# Fitting a minibinder to a DUF4258 domain-containing protein

How does a small helical protein grip a surface that is both greasy and charged? This site on a DUF4258 domain-containing protein sets leucines, an isoleucine and a proline among lysines, histidines, tyrosines and an arginine. Covering hydrocarbon is generally favorable, but polar groups covered along with it lose their water and need new partners.

Target sequence: MIKKNMKAIYTNHAEKKLNLLKLSKIKVNKKIIEKIISNPLHKDTVSDYPKIIASGILDKNHIIRIVYKIENDIITVITCYPAQKGRYFI

Starting binder, 89 residues: NLEKEMIKLYNQMITQMAKIMAKYGLNDSNILEQFFRIYDEVDEVEEEEEEEEKKGNKKKKKKRMKKLKKIQKKLIKMLKMIIKKIKNQ

Folding the sequences together gives this model.
Amino acid sequence: MIKKNMKAIYTNHAEKKLNLLKLSKIKVNKKIIEKIISNPLHKDTVSDYPKIIASGILDKNHIIRIVYKIENDIITVITCYPAQKGRYFI
Amino acid sequence: NLEKEMIKLYNQMITQMAKIMAKYGLNDSNILEQFFRIYDEVDEVEEEEEEEEKKGNKKKKKKRMKKLKKIQKKLIKMLKMIIKKIKNQ
Repeated sequence: MIKKNMKAIYTNHAEKKLNLLKLSKIKVNKKIIEKIISNPLHKDTVSDYPKIIASGILDKNHIIRIVYKIENDIITVITCYPAQKGRYFI
Repeated sequence: NLEKEMIKLYNQMITQMAKIMAKYGLNDSNILEQFFRIYDEVDEVEEEEEEEEKKGNKKKKKKRMKKLKKIQKKLIKMLKMIIKKIKNQ
């Protein structure tokens, strides 16, 4: 599972998504992404198997969903997107 | 080639739309979610086109062109939403 100092890498797609989020004045960076992956508010291991979807809170009005996979103890962040609280885990 | 030019144009439109949305503070979760979904669709088509070009065939080009036409409609709808929200400020 996600433990200790697992290394995270980001696809080109995920990098571009992070840059667009920052342009939209949403406070997000790789530290925040990796913190949410480590301790998500909700974790979906079924819907997009073998990809895992971790959900966490960004601010009062936004959650972020992070799509990643784990191979050989390496986390690959595939994409992320903001969403309204309550849409994906209630 | 038309497919590549459409992909290039759509990526340019996405970039400009993001800048406009940031300038006018359009960052509610609904508009952002729709915007990033369009972004993902364009990026998927671009990746499929690049992969097929490496193989030297164009078997799936007709399918990708259909996807690009659907993306076009979504881009137009998104632009109209952005304009309406700015006018209502």

All structures and binding effects here are computed rather than measured. Each candidate carries one or more substitutions in the binder and is compared with the incumbent, the best design so far.

## 1. Asparagine 27 to tyrosine

What is the expected affinity change for the asparagine 27 to tyrosine candidate?

Prediction: A decrease. Asn27 sits in a binder loop and makes a backbone hydrogen bond with target His62. The candidate cannot be placed reliably on the target, so its contacts offer no explanation. Asparagine adopts loop geometries that tyrosine finds difficult, which may matter here. The starting design remains the incumbent.

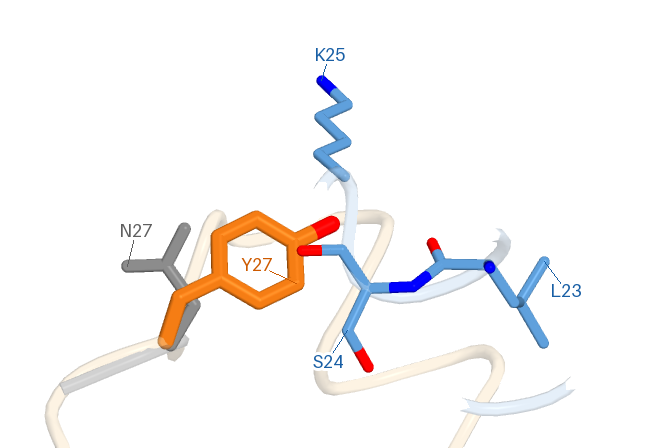
Asparagine 27 (gray) to tyrosine (orange), laid onto the earlier pose, with target Leu23, Ser24 and Lys25 (blue). Dashes in these pictures mark polar contacts in a single prediction; the text follows the consensus of the predictions, so the two can differ.

## 2. Glutamate 33 to aspartate and glutamate 47 to aspartate

Is glutamate 33 to aspartate, together with glutamate 47 to aspartate, bad news for binding?

Prediction: Yes, modelled binding suffers. On the binder's second helix, Glu33 forms a salt bridge with target Arg87, while Glu47 only grazes target His13. Aspartate keeps the charge but is a carbon shorter. Lost reach is plausible, though no dependable pose emerges and neither substitution is tested alone. Both glutamates stay.

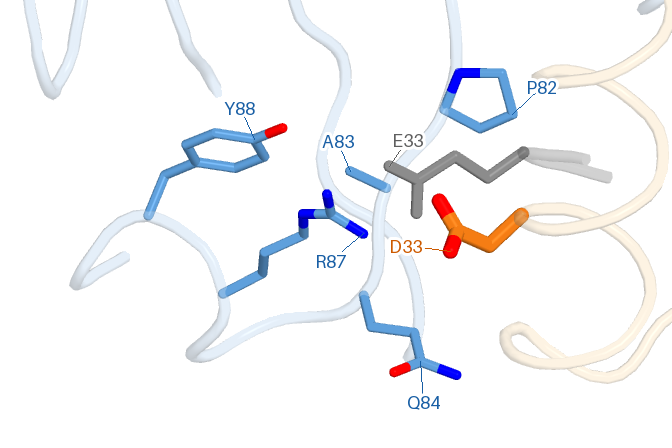
Glutamate 33 to aspartate, with target Ala83, Arg87 and Tyr88.

## 3. Alanine 22 to glycine

Is alanine 22 to glycine an upgrade?

Prediction: Yes, a large upgrade. Ala22, on the binder's first helix, rests against target Leu23, whereas glycine merely brushes target Leu23, Ser24 and Lys25. Elsewhere, binder Asn27 gains packing against target His62, and binder Glu33 loses its packing against target Arg87. Glycine usually costs helix stability, so perhaps removing the methyl group compensates by letting the proteins settle together better. This candidate becomes the incumbent.

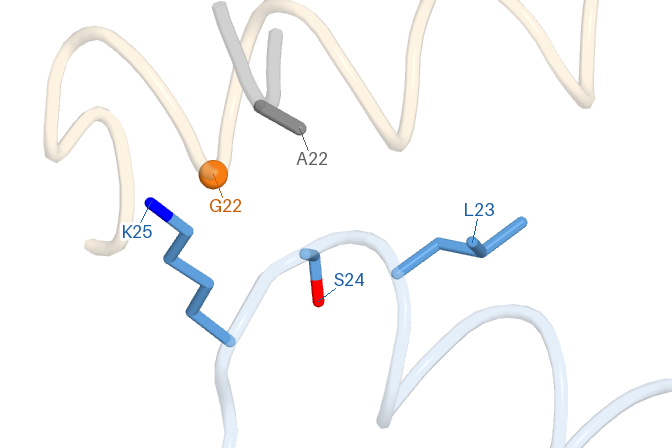
Alanine 22 to glycine, with target Leu23, Ser24 and Lys25.

## 4. Glycine 22 to tyrosine

What does glycine 22 to tyrosine do to affinity for the target?

Prediction: It sharply reduces computed affinity. Where glycine skims target Leu23, Ser24 and Lys25, tyrosine brings a bulky ring, and no trustworthy complex results. With glycine ahead of both alanine and tyrosine, a reasonable inference is that this spot has little room. Gly22 stays.

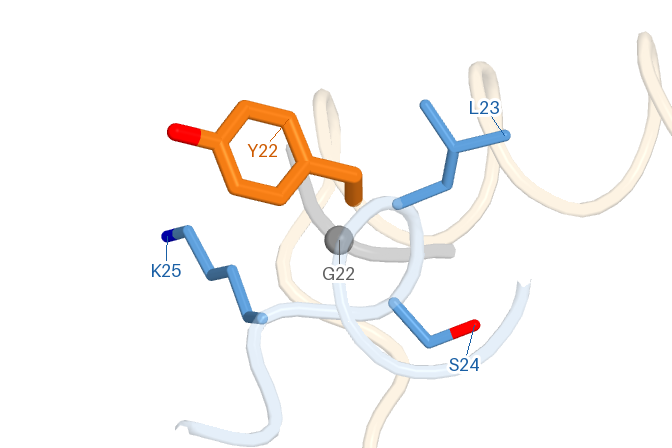
Glycine 22 to tyrosine, with target Leu23, Ser24 and Lys25.

## 5. Aspartate 40 to arginine

What affinity change should we expect from aspartate 40 to arginine?

Prediction: A decrease. Asp40, on the binder's second helix, hydrogen-bonds to target His13 and forms a salt bridge with target Lys17. Arginine gives up both and leans on target Tyr81. The binder shifts, its Asn27 and Ser29 losing touch with target His62 and Gln84 respectively, and its Arg37 approaching the likewise positive target Arg87. This patch seems to prefer an acid, and Asp40 is retained.

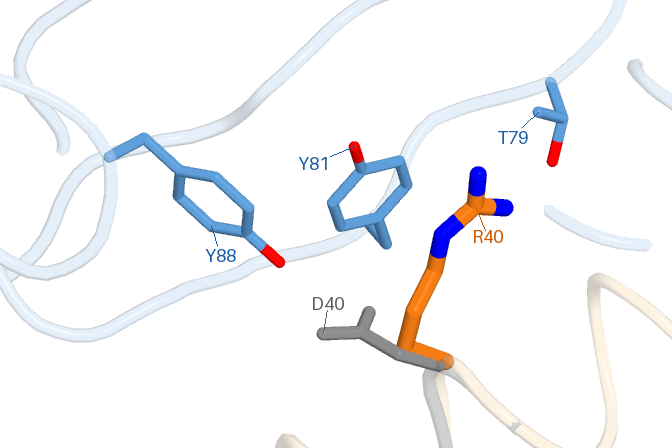
Aspartate 40 to arginine, with the old binder laid onto the new pose beside target Thr79, Tyr81 and Tyr88.

## 6. Serine 29 to alanine and tyrosine 39 to histidine

Is serine 29 to alanine, paired with tyrosine 39 to histidine, bad news for binding?

Prediction: No, good news: modelled binding rises. Both positions lie on the binder's second helix. Ala29 touches target Gln84, as serine does. His39 keeps tyrosine's packing against target Lys16, Lys17 and Leu20, but trades its contacts with target His13 for a hydrogen bond to Lys17.

Elsewhere, binder Ala18 meets target Leu23, binder Asn30 hydrogen-bonds to target Gln84, and binder Phe36 reaches target Tyr81. Alanine may steady the helix, or the smaller ring may fit better, but the credit cannot be divided. Both substitutions enter the incumbent.

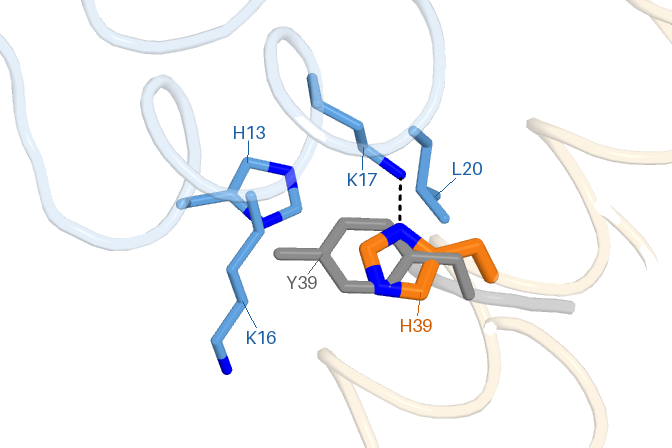
Tyrosine 39 to histidine, with target His13, Lys16, Lys17 and Leu20.

## 7. Glutamate 33 to arginine

Is glutamate 33 to arginine an upgrade?

Prediction: No, more of a sidegrade. Binder Glu33 lies against target Ala83 and forms a salt bridge with target Arg87. Arginine instead puts like charges close together, and the recently gained contacts of binder Ala18, Asn30 and Phe36 disappear. These changes suggest a penalty, so they do not explain the even result. The incumbent stands.

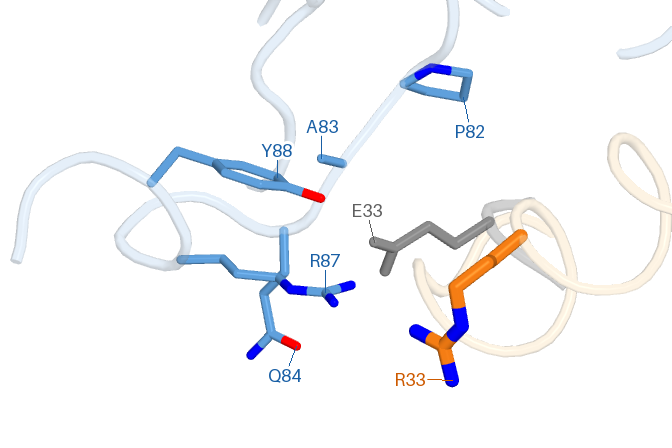
Glutamate 33 to arginine, with target Ala83, Arg87 and Tyr88.

## 8. Glutamate 33 to lysine

What does glutamate 33 to lysine do to affinity?

Prediction: It leaves computed affinity about where it is. Lysine loses the salt bridge to target Arg87 and finds no lasting partner, and the same contacts of binder Ala18, Asn30 and Phe36 vanish. Perhaps the bridge, in this incumbent, is worth little more than the water it displaces. Glu33 stays.

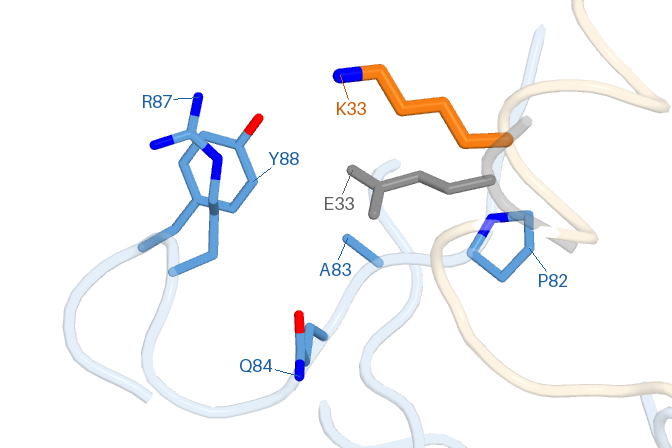
Glutamate 33 to lysine, with target Ala83, Arg87 and Tyr88.

## 9. Leucine 32 to tyrosine

What is the expected affinity change for leucine 32 to tyrosine?

Prediction: A decrease. Leu32, on the binder's second helix, nestles against target Ile26 and Pro82. Tyrosine keeps both and adds target His62, while binder Phe36 gains target Ile26. However, binder Ala18, Asn30 and Glu33 lose contacts with target Leu23, Gln84 and Ala83 respectively. The ring may be accommodated at the expense of the wider fit. The incumbent is unchanged.

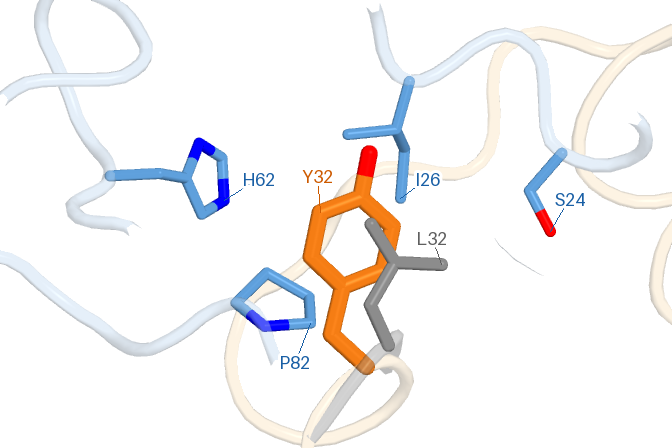
Leucine 32 to tyrosine, with target Ile26, His62 and Pro82.

## 10. Phenylalanine 36 to proline

Frankly, is phenylalanine 36 to proline bad news for binding?

Prediction: Yes, modelled binding suffers badly. Binder Phe36 spreads its ring across target Lys17, Leu20, Leu21, Tyr81 and Pro82. Proline removes that broad surface and lacks the backbone hydrogen that the second helix needs for regular bonding. Either loss could matter, and the candidate has no convincing bound arrangement to inspect. Phe36 stays.

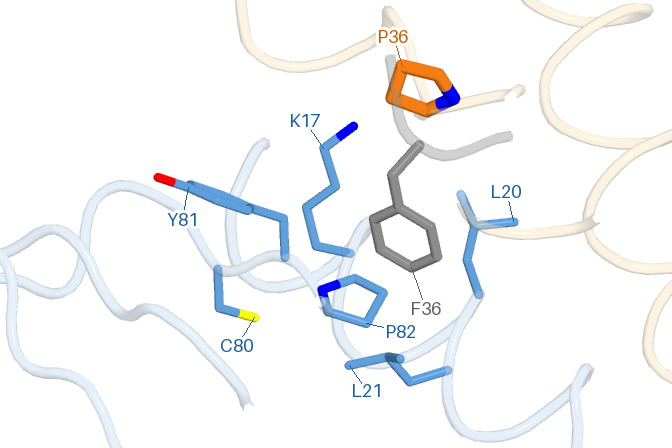
Phenylalanine 36 to proline, laid onto the earlier pose, with target Lys17, Leu20, Leu21, Tyr81 and Pro82.

## 11. Leucine 32 to glutamine

Is leucine 32 to glutamine an upgrade?

Prediction: Yes, a large upgrade. Glutamine preserves leucine's packing against target Ile26 and Pro82 and adds a hydrogen bond to target His62. A slender carbon stem with a polar tip appears to suit this mixed patch.

Binder Ala18 also exchanges packing against target Leu23 for a backbone hydrogen bond with target Ser24. Binder Ala29 takes over from Asn27 in packing against target His62, and binder Glu33 reaches target Tyr81, although binder Asn30 loses its bond to target Gln84. Gln32 joins the incumbent.

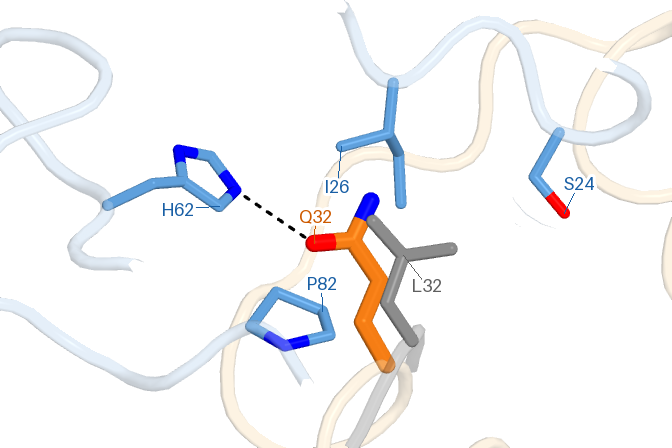
Leucine 32 to glutamine, with target Ser24, Ile26, His62 and Pro82.

## 12. Histidine 39 to methionine

A basic question: what does histidine 39 to methionine do to affinity?

Prediction: It greatly reduces computed affinity. Both side chains touch target His13, Lys16, Lys17 and Leu20, so local contacts do not explain the drop. Binder Asp43 gains a salt bridge with target Lys16, but binder Ala18 and Phe36 lose their backbone hydrogen bonds with the target, and binder Glu33 leaves target Tyr81. Histidine's compact polar ring may seat the helix better than a flexible chain does. His39 stays.

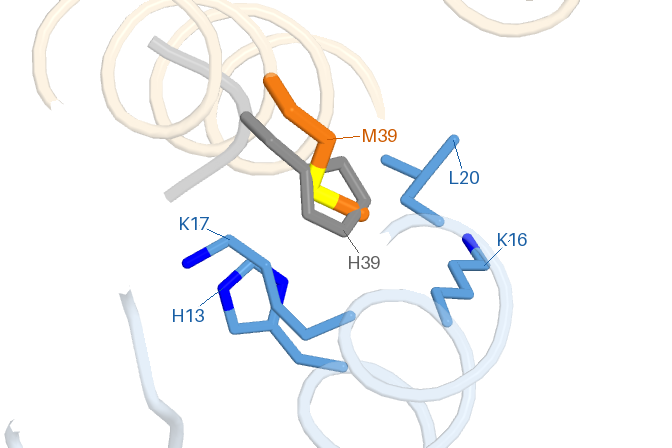
Histidine 39 to methionine, with target His13, Lys16, Lys17 and Leu20.

## 13. Glutamine 32 to arginine

What affinity change is expected from glutamine 32 to arginine?

Prediction: A decrease. Arginine still touches target Ile26 and hydrogen-bonds to target His62, but loses target Pro82. Binder Ala18, Glu33 and Asp40 also lose contacts with target Ser24, Tyr81 and Thr79 respectively, though binder Asp43 pairs with target Lys16. The hydrogen bond alone seems insufficient, and size or charge probably matters too. Gln32 is kept.

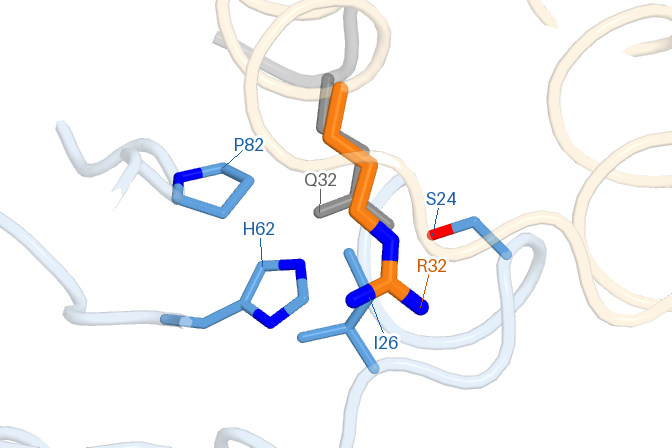
Glutamine 32 to arginine, with target Ile26, His62 and Pro82.

## 14. Phenylalanine 36 to isoleucine

Is phenylalanine 36 to isoleucine bad news for binding?

Prediction: Yes, modelled binding falls steeply. Isoleucine holds on to target Lys17, Leu20 and Leu21 but misses target Ile26, Tyr81 and Pro82, which the ring reaches. Some polar contacts form elsewhere, yet binder Gln32 and Ala18 lose their hydrogen bonds with target His62 and Ser24. The position appears to need breadth as well as hydrophobicity. The incumbent keeps Phe36.

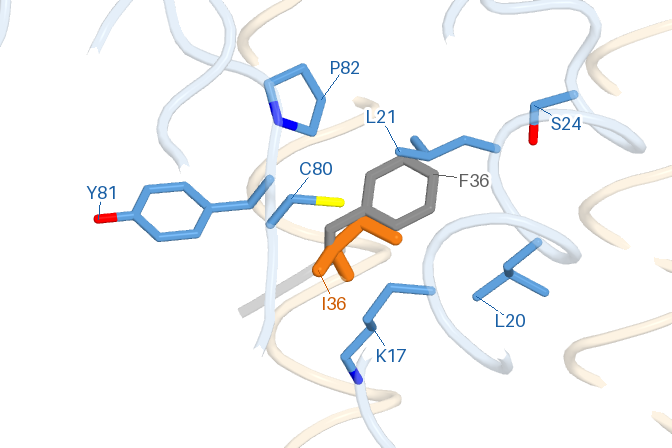
Phenylalanine 36 to isoleucine, with target Lys17, Leu20, Leu21, Tyr81 and Pro82.

## 15. Arginine 37 to lysine

Is arginine 37 to lysine an upgrade?

Prediction: No, more of a sidegrade. From the binder's second helix, either side chain lies against target Tyr81 and hydrogen-bonds to target Tyr88, which probably explains the similar result. Lysine's charge comes near target Arg87 without evident cost. Arg37 remains.

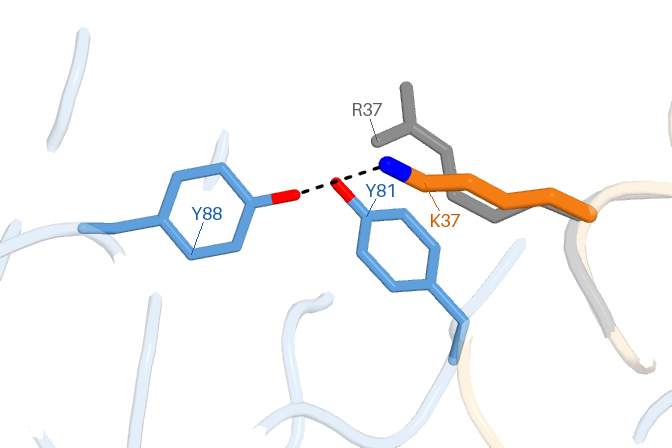
Arginine 37 to lysine, with target Tyr81 and Tyr88.

## 16. Glutamate 33 to glutamine

What does glutamate 33 to glutamine do to affinity for the target?

Prediction: It greatly reduces computed affinity. Binder Glu33 now touches target Tyr81, Ala83 and Tyr88, with a hydrogen bond to Tyr88 and a salt bridge to target Arg87. Glutamine hydrogen-bonds to target Arg87, Tyr88 and the Gln84 backbone, but loses the salt bridge and the packing against both tyrosines. Binder Arg37 loses its hold on them too.

Why should removing the charge cost so much when reversing it in candidates 7 and 8 costs little? Those substitutions start from an earlier incumbent, where Glu33 lacks the tyrosine contacts. It may matter more within this richer network, though that remains an inference. Glu33 stays.

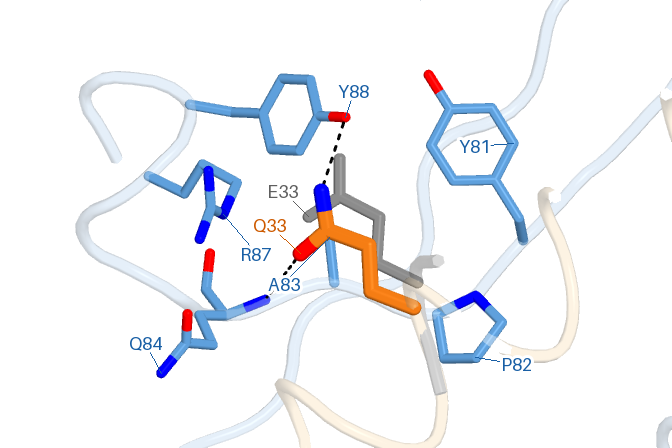
Glutamate 33 to glutamine, with target Tyr81, Gln84, Arg87 and Tyr88.

## What does this target want from a binder?

Candidate 11 is the best design overall, predicted to bind far better than the start and with a confidently modelled interface. It carries alanine 22 to glycine, serine 29 to alanine, leucine 32 to glutamine and tyrosine 39 to histidine.

Final sequence: NLEKEMIKLYNQMITQMAKIMGKYGLNDANIQEQFFRIHDEVDEVEEEEEEEEKKGNKKKKKKRMKKLKKIQKKLIKMLKMIIKKIKNQ

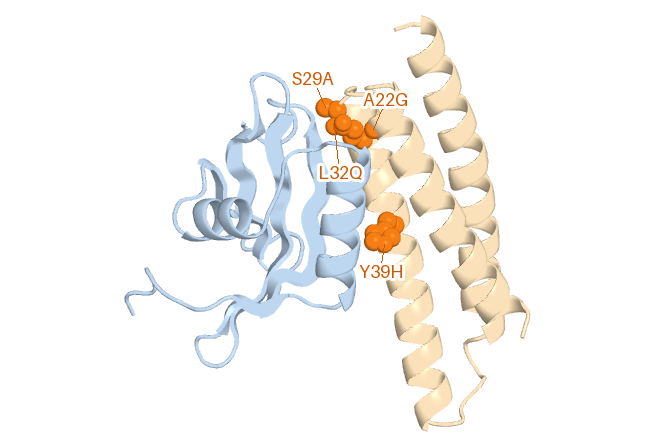
The final complex, with the target pale blue, the binder pale orange and side chains that differ from the start as orange spheres.

The predictions favor an interface carried by the binder's second helix. At its center, a broad aromatic ring at position 36 spans from target Leu20 and Leu21 to Tyr81 and Pro82. Around it, they favor glutamine at 32 to combine packing with a hydrogen bond to target His62, histidine over methionine at 39, and an acid at 40 facing target His13 and Lys17. In the final setting, they also favor glutamate at 33 beside target Arg87, while either arginine or lysine serves at 37.

Farther out on the binder, the predictions favor glycine at 22 and asparagine over tyrosine at 27, with alanine at 29 supported only in combination with His39. They argue against bulk at 22, tyrosine or arginine at 32, glutamine at 33, proline or isoleucine at 36, and charge reversal at 40.